The target is a DUF1033 family protein from an unclassified Sporosarcina.

Target sequence: MYEVVYMKADFEPWWMFEEWREYSVTSKTFTDSQSMQEHLQQLIEEMLPQFDYYEHRKGCFHAFWSDSEKHYCEGCEGDSQIYHGIIVLFNDRPNLS

Starting nanobody, numbered sequentially along the chain: QVQLQESGGGLVQAGGSLRLSCAASGSTSSIRIMGWYRQAPGKEREFVATISRRGRTAYADSVKGRFTISRDNAKNTVYLQMNSLKPEDTAVYYCAVDTSGSRSPYDDFDYWGQGTQVTVSS

Predicted structure:
Amino acid sequence: MYEVVYMKADFEPWWMFEEWREYSVTSKTFTDSQSMQEHLQQLIEEMLPQFDYYEHRKGCFHAFWSDSEKHYCEGCEGDSQIYHGIIVLFNDRPNLS
Amino acid sequence: QVQLQESGGGLVQAGGSLRLSCAASGSTSSIRIMGWYRQAPGKEREFVATISRRGRTAYADSVKGRFTISRDNAKNTVYLQMNSLKPEDTAVYYCAVDTSGSRSPYDDFDYWGQGTQVTVSS
């Protein structure tokens, strides 16, 4: 069972800090890899023009951000960068490649 | 550049505890994420725990409930409290940091310490 999670947090998706699902905005599940990959590609193509930067790691983590989208963090000596993330899961684990 | 110095390793009996420390020096204002990895003889280096500036934490399944990562941002120091130690926890423990502005296709950290040995006897 594949799952594509879109999340919004003040950390990149590949860190997978405890309770990361609290930052999930949407998710969609798939029974086959081809349908999952088609959805993932469409989502990436939709998000790329909305943000200044994009990075992906390990085939299953994607991060989109812009310098203008930040939240103040008193404990961090300044603003925290906001990331729009996509995580691809297989059987509740990161779909590593 | 960031330099990392681990301390607190040693020999301990199973069921015992150790606290590791890692102090960062140099360009410390760029540090975002700090973490611990370990490598046992003949095995690949494995993730143990990470912590963000805001105190968000992640742990490997094998150490959850026994190990606690913490950090002191003012001292640029990360700690690993290791309780209920088992012989399988025997390894060299490495401190690692991620800095702001790094753009890498890898999930490895930017800087690594030289490691500190932890040996758990039965």

All structures and binding effects described here are computed, and none has been measured.

Q: What does the first trial, I33R/T50I in the binder's CDR1 and CDR2, do to the starting design?

A: Predicted binding is reduced. Ile33 lies against the target's Trp15 and Phe17, while Thr50 only grazes Phe17. The variant cannot be placed reliably, so its contacts are unknown. A long, charged arginine may suit this aromatic patch poorly, but either replacement could be responsible.

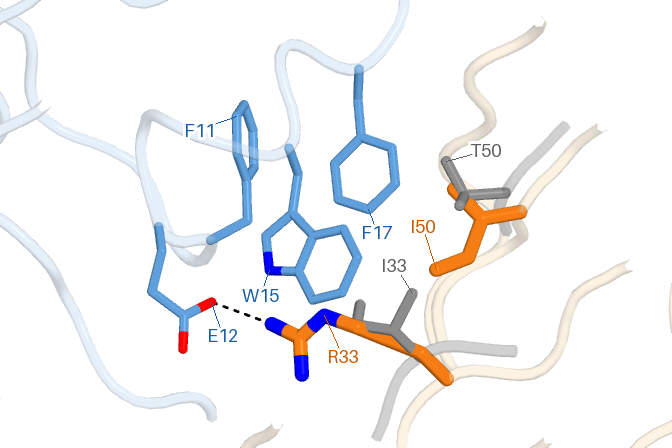
I33R/T50I with the target's Trp15 and Phe17, showing old side chains in gray, new ones in orange and target residues in blue. In every panel, a dashed line is a polar contact in that particular model; only those that persist from model to model count as bonds in the text.

Q: How does S52R/Y106E, in CDR2 and CDR3, compare with the starting design?

A: Computed binding goes down sharply. Ser52 rests against the target's Phe17, and Tyr106 has no consistent partner. No dependable binding arrangement emerges. Arginine may be too large for the serine's space, though its effect cannot be separated from the glutamate's.

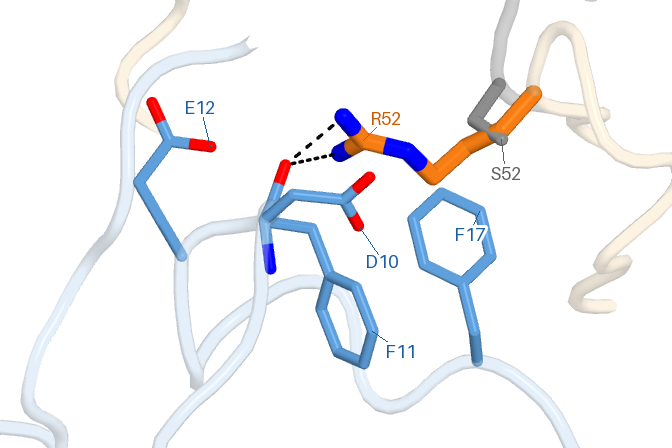
S52R with the target's Asp10, Phe11, Glu12 and Phe17.

Q: What happens with R32I/S102Y, in CDR1 and CDR3?

A: Predicted affinity is much lower. Arg32 forms a salt bridge with the target's Glu12, which uncharged isoleucine cannot do. Ser102 only brushes the target's Glu55, and tyrosine adds considerable bulk there. The variant's placement is uncertain, so the lost charge is only a plausible cause.

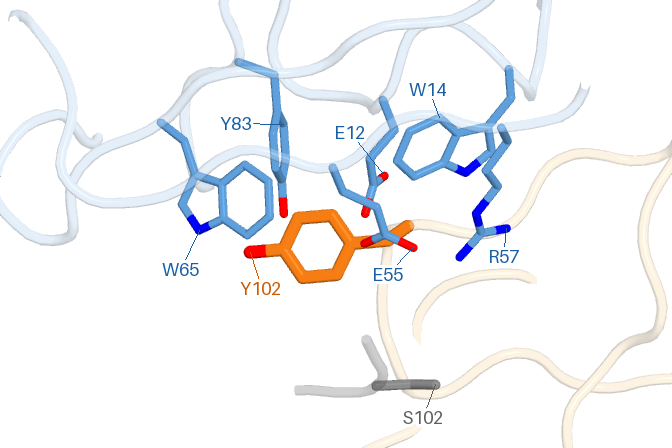
S102Y overlaid on the earlier design's pose, with the target's Glu55, Arg57 and Trp65.

Q: And with R32Y/S102W at the same positions?

A: This pair underperforms the starting design in silico, again without a trustworthy pose. Tyrosine can donate a hydrogen bond but lacks the charge to pair with the target's Glu12. The large tryptophan replacing Ser102 might also contribute.

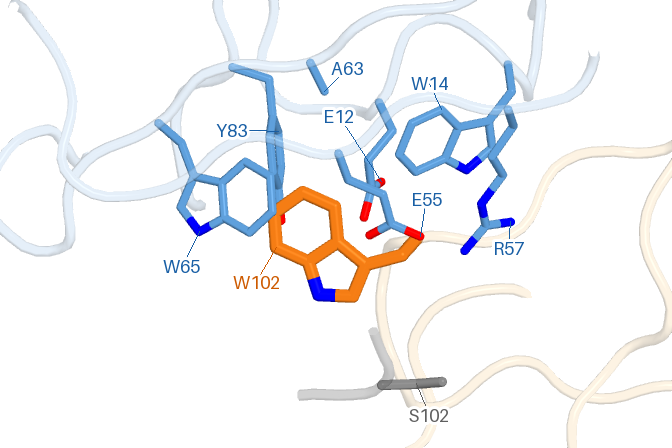
S102W overlaid on the earlier design's pose, with the target's Glu55, Trp65 and Tyr83.

Q: What does S52A do on its own?

A: The predicted effect is negative. Alanine touches the target's Phe17 just as serine does, so the contacts offer no explanation. The only chemical difference is the missing hydroxyl, suggesting that a polar group helps here, perhaps by supporting the shape of CDR2.

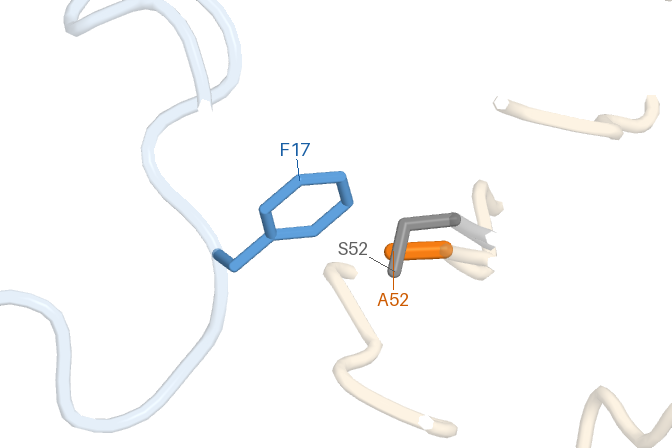
S52A with the target's Phe17.

Q: How does T50S fare in CDR2?

A: Predicted binding is essentially unchanged. Threonine and serine both make only glancing contact with the target's Phe17, so the methyl group that distinguishes them appears to contribute little. The starting design remains the best design so far.

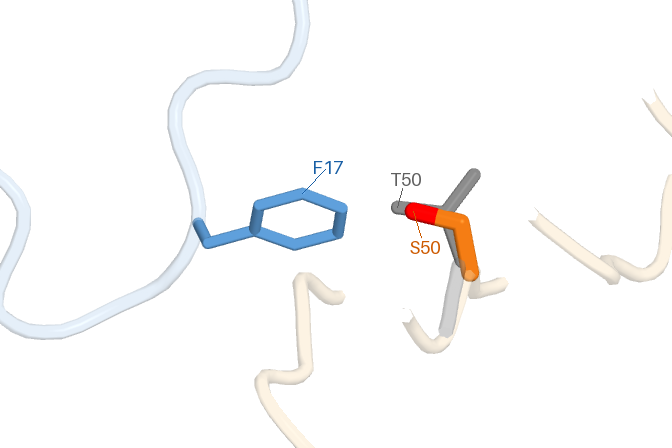
T50S with the target's Phe17.

Q: What about S52T?

A: Computed binding goes down. Serine sits against the target's Phe17, whereas the threonine variant has no well-defined position on the target. Threonine keeps the hydroxyl but branches next to the backbone, and that branch may be hard to accommodate.

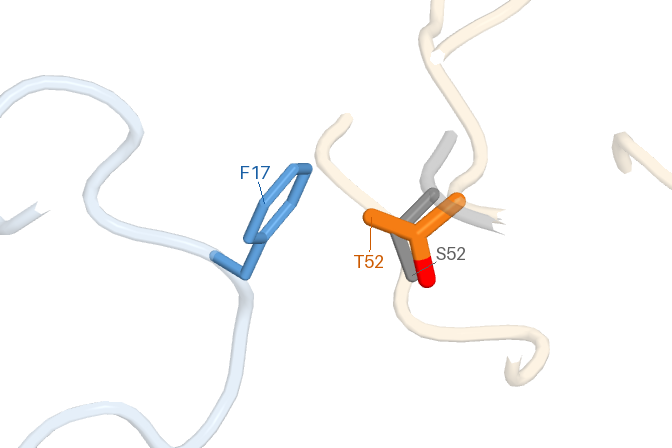
S52T with the target's Phe17.

Q: What comes of R53Q/T57Q, both in CDR2?

A: Predicted affinity stays about level, and the pair is not kept. Arg53 leans on the target's Cys76, which Gln53 only skims. Gln57 preserves the hydrogen bond that Thr57 makes with the target's Glu18. That bond joins backbone to backbone, which probably lets it survive a different side chain.

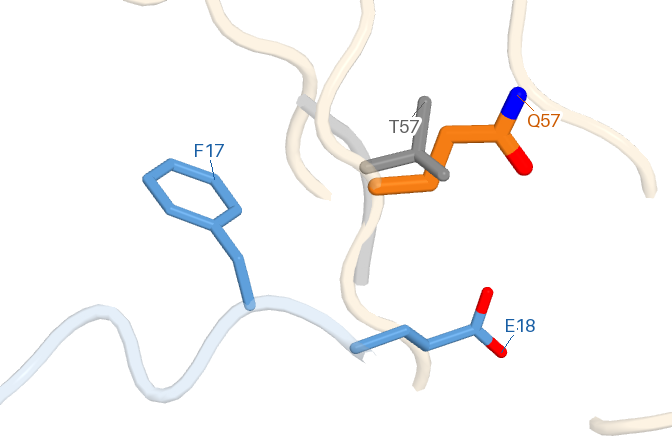
T57Q with the target's Phe17 and Glu18.

Q: What is the effect of I33V in CDR1?

A: Predicted binding is improved. Valine, one carbon smaller, keeps isoleucine's contacts with the target's Trp15 and Phe17. Elsewhere, the binder's Arg103 gains a salt bridge with the target's Glu12. The shorter hydrophobic side chain may let the loops settle more comfortably. This becomes the best design so far.

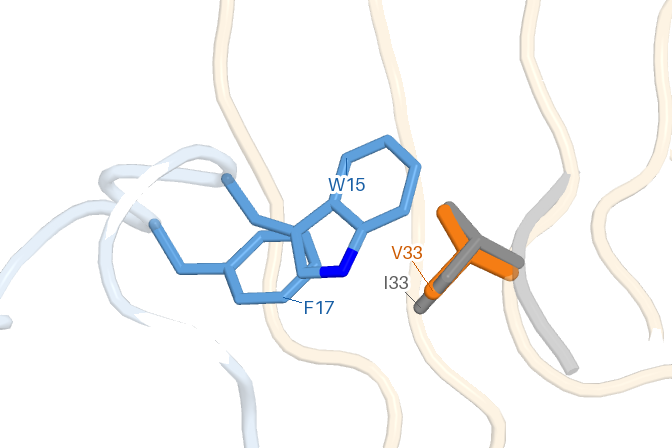
I33V with the target's Trp15 and Phe17.

Q: With Val33 in place, how does S29V/S52P fare?

A: It underperforms the best design so far by a wide margin in silico. The binder's Ser29, in CDR1, has no regular target contact, while Ser52 meets the target's Phe17. The variant's pose is unresolved. Proline removes the polar group and constrains the backbone, possibly distorting CDR2, but the valine may share the blame.

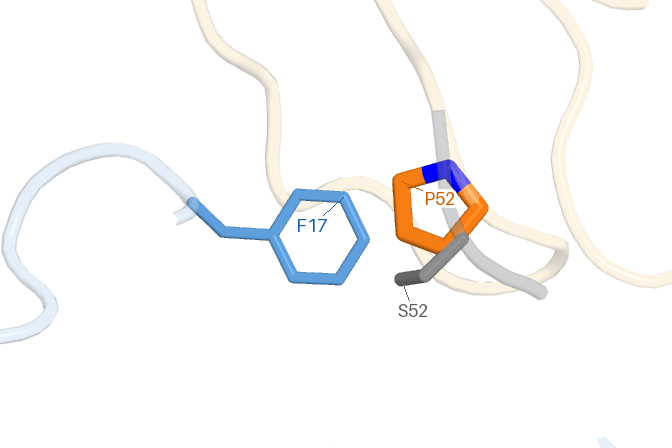
S52P with the target's Phe17.

Q: What does F109M in CDR3 do to the design carrying Val33?

A: Computed binding goes up. Both phenylalanine and methionine nestle against the target's Trp15, so the contacts alone do not explain the gain. Methionine is hydrophobic but flexible, and may follow the tryptophan's surface better than a rigid ring. Met109 joins Val33 in the best design so far.

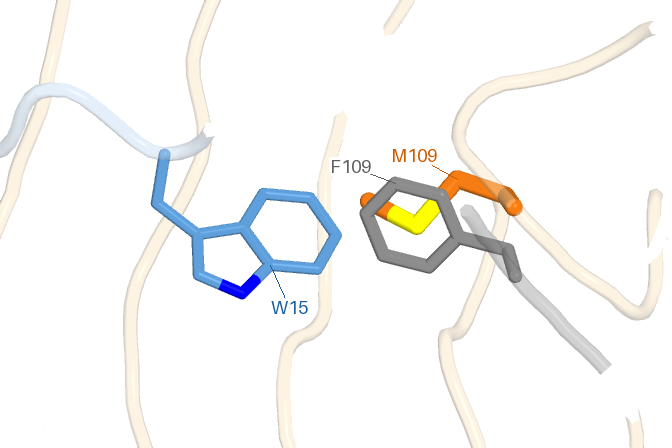
F109M with the target's Trp15.

Q: What happens when S52D/Y106K is added?

A: Predicted affinity is higher. Asp52 keeps the serine's contact with the target's Phe17, and Lys106, like the tyrosine before it, finds no lasting partner. Aspartate is short, polar and unbranched next to the backbone, consistent with the earlier trials at position 52. Still, the contacts reveal no cause, and neither replacement can be credited alone. Both are carried forward.

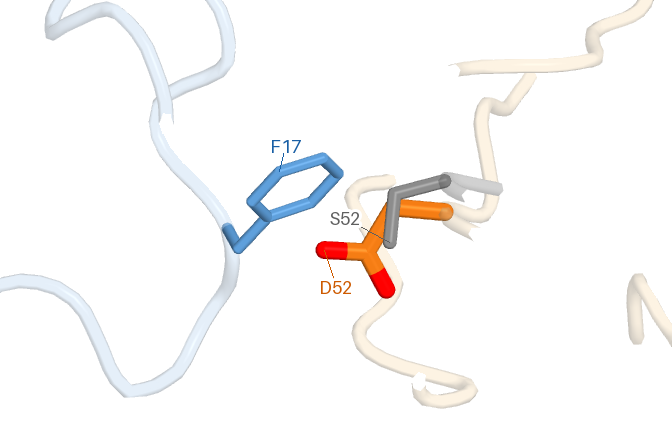
S52D with the target's Phe17.

Q: How does V33L compare with this four-replacement design?

A: The predicted effect is strongly negative. In the best design so far, Val33 touches only the target's Trp15, while leucine reaches Phe17 as well. However, the binder's Arg32 loses a hydrogen bond to the target's Tyr83, and the binder's Asp108 loses a salt bridge to the target's Lys58. Leucine's larger, differently branched side chain may shift the interface, so an extra contact can come at a cost.

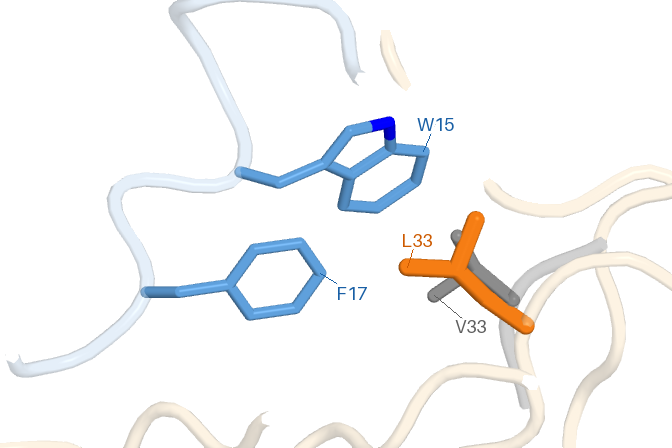
V33L with the target's Trp15 and Phe17.

Q: What does T57M change in CDR2?

A: Computed binding hardly moves, and Thr57 stays. Methionine retains the main-chain hydrogen bond with the target's Glu18, as glutamine does. The side chain here seems to matter little.

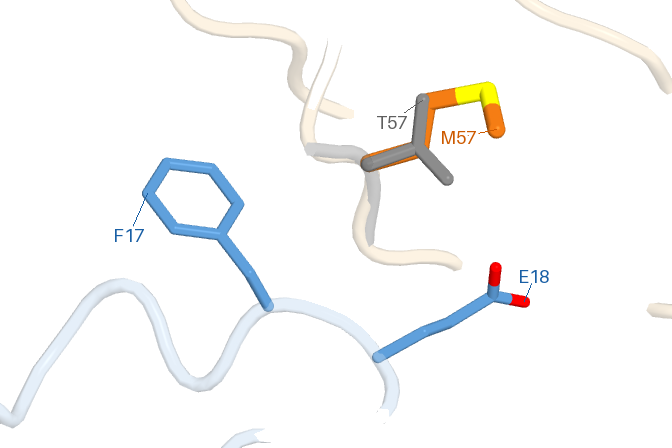
T57M with the target's Phe17 and Glu18.

Q: What is the result of R32Y/P105Y, in CDR1 and CDR3?

A: Predicted binding is greatly reduced. Arg32 makes a salt bridge with the target's Glu12 and a hydrogen bond with its Tyr83, whereas Tyr32 manages only a hydrogen bond with Glu12. Tyr105, like proline, just skirts the target's Glu55 and Arg57. The salt bridge to the target's Lys58 passes from the binder's Asp108 to Asp107, hinting that CDR3 shifts. Every trial replacing Arg32 underperforms in silico, which suggests its charge matters, although none changes it alone.

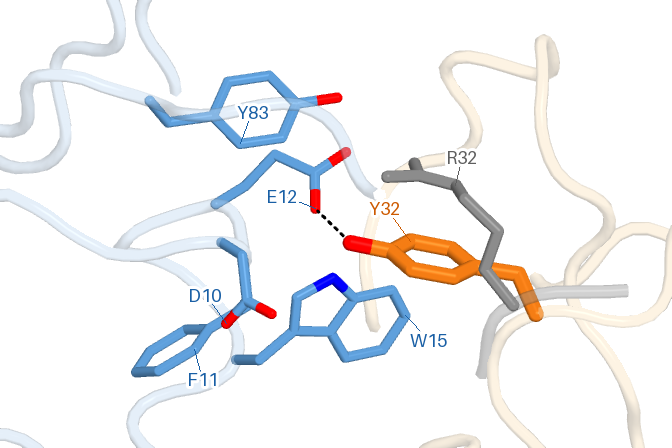
R32Y with the target's Glu12, Trp15 and Tyr83.

Q: How does R56Y/A58I fare in CDR2?

A: Predicted affinity is far lower. Arg56 forms a salt bridge with the target's Asp10, lies along its Phe11 and Phe17, and hydrogen-bonds to its Tyr23. Ala58 also rests on Phe17. The variant yields no credible pose. Tyrosine cannot supply the charge, and isoleucine may crowd Phe17, so either could do the harm.

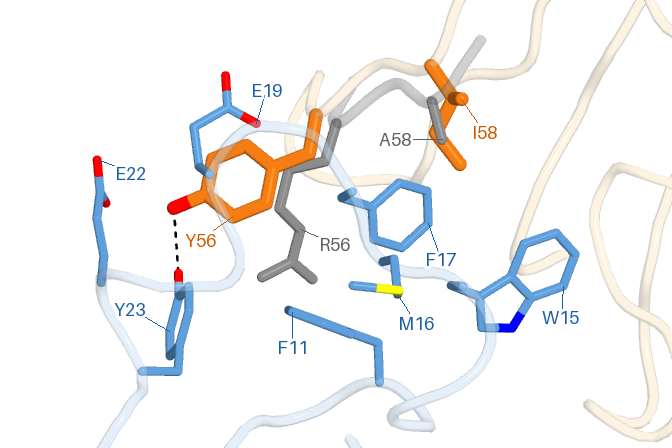
R56Y/A58I with the target's Phe11, Phe17 and Tyr23.

The best design overall carries I33V/S52D/Y106K/F109M. It far outperforms the starting design in silico, and its interface is predicted with confidence.

Final sequence: QVQLQESGGGLVQAGGSLRLSCAASGSTSSIRVMGWYRQAPGKEREFVATIDRRGRTAYADSVKGRFTISRDNAKNTVYLQMNSLKPEDTAVYYCAVDTSGSRSPKDDMDYWGQGTQVTVSS

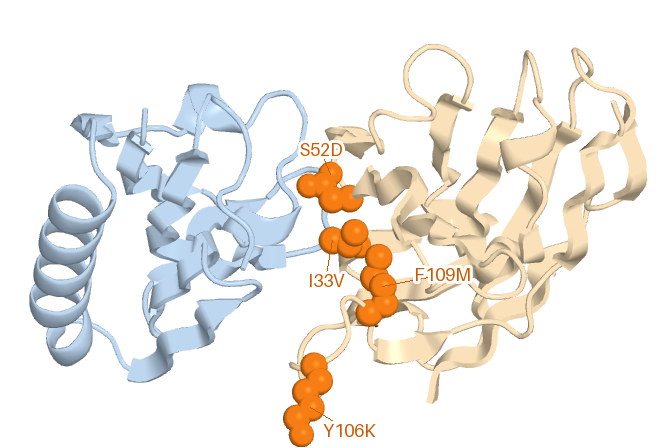
The final complex, with the target in pale blue, the binder in pale orange and the side chains that differ from the start as orange spheres.

For this target, the predictions favor a close fit around its Trp15 and Phe17, surrounded by complementary charges. Trp15 is met by the binder's compact Val33, flexible Met109 and Asp98. Phe17 is met by Asp52, Arg56 and the small Ala58, with position 52 appearing to prefer a short polar side chain such as serine or aspartate.

The modelled interface also favors arginines facing the target's acidic loop: Arg32 pairs with Glu12, and Arg54 and Arg56 with Asp10. The binder's Arg53 and Arg54 cover the target's Cys76, while its Asp108 and framework Asp61 pair with the target's Lys58 and Arg93, respectively. Position 57 contributes through its backbone and tolerates varied side chains, and position 50 accepts serine or threonine.

The predictions argue against leucine at 33 and alanine or threonine at 52. Less certainly, since the evidence comes from paired replacements, they discourage giving up Arg32 or Arg56, placing arginine at 33 or 52 or proline at 52, and adding bulk at 58 or 102.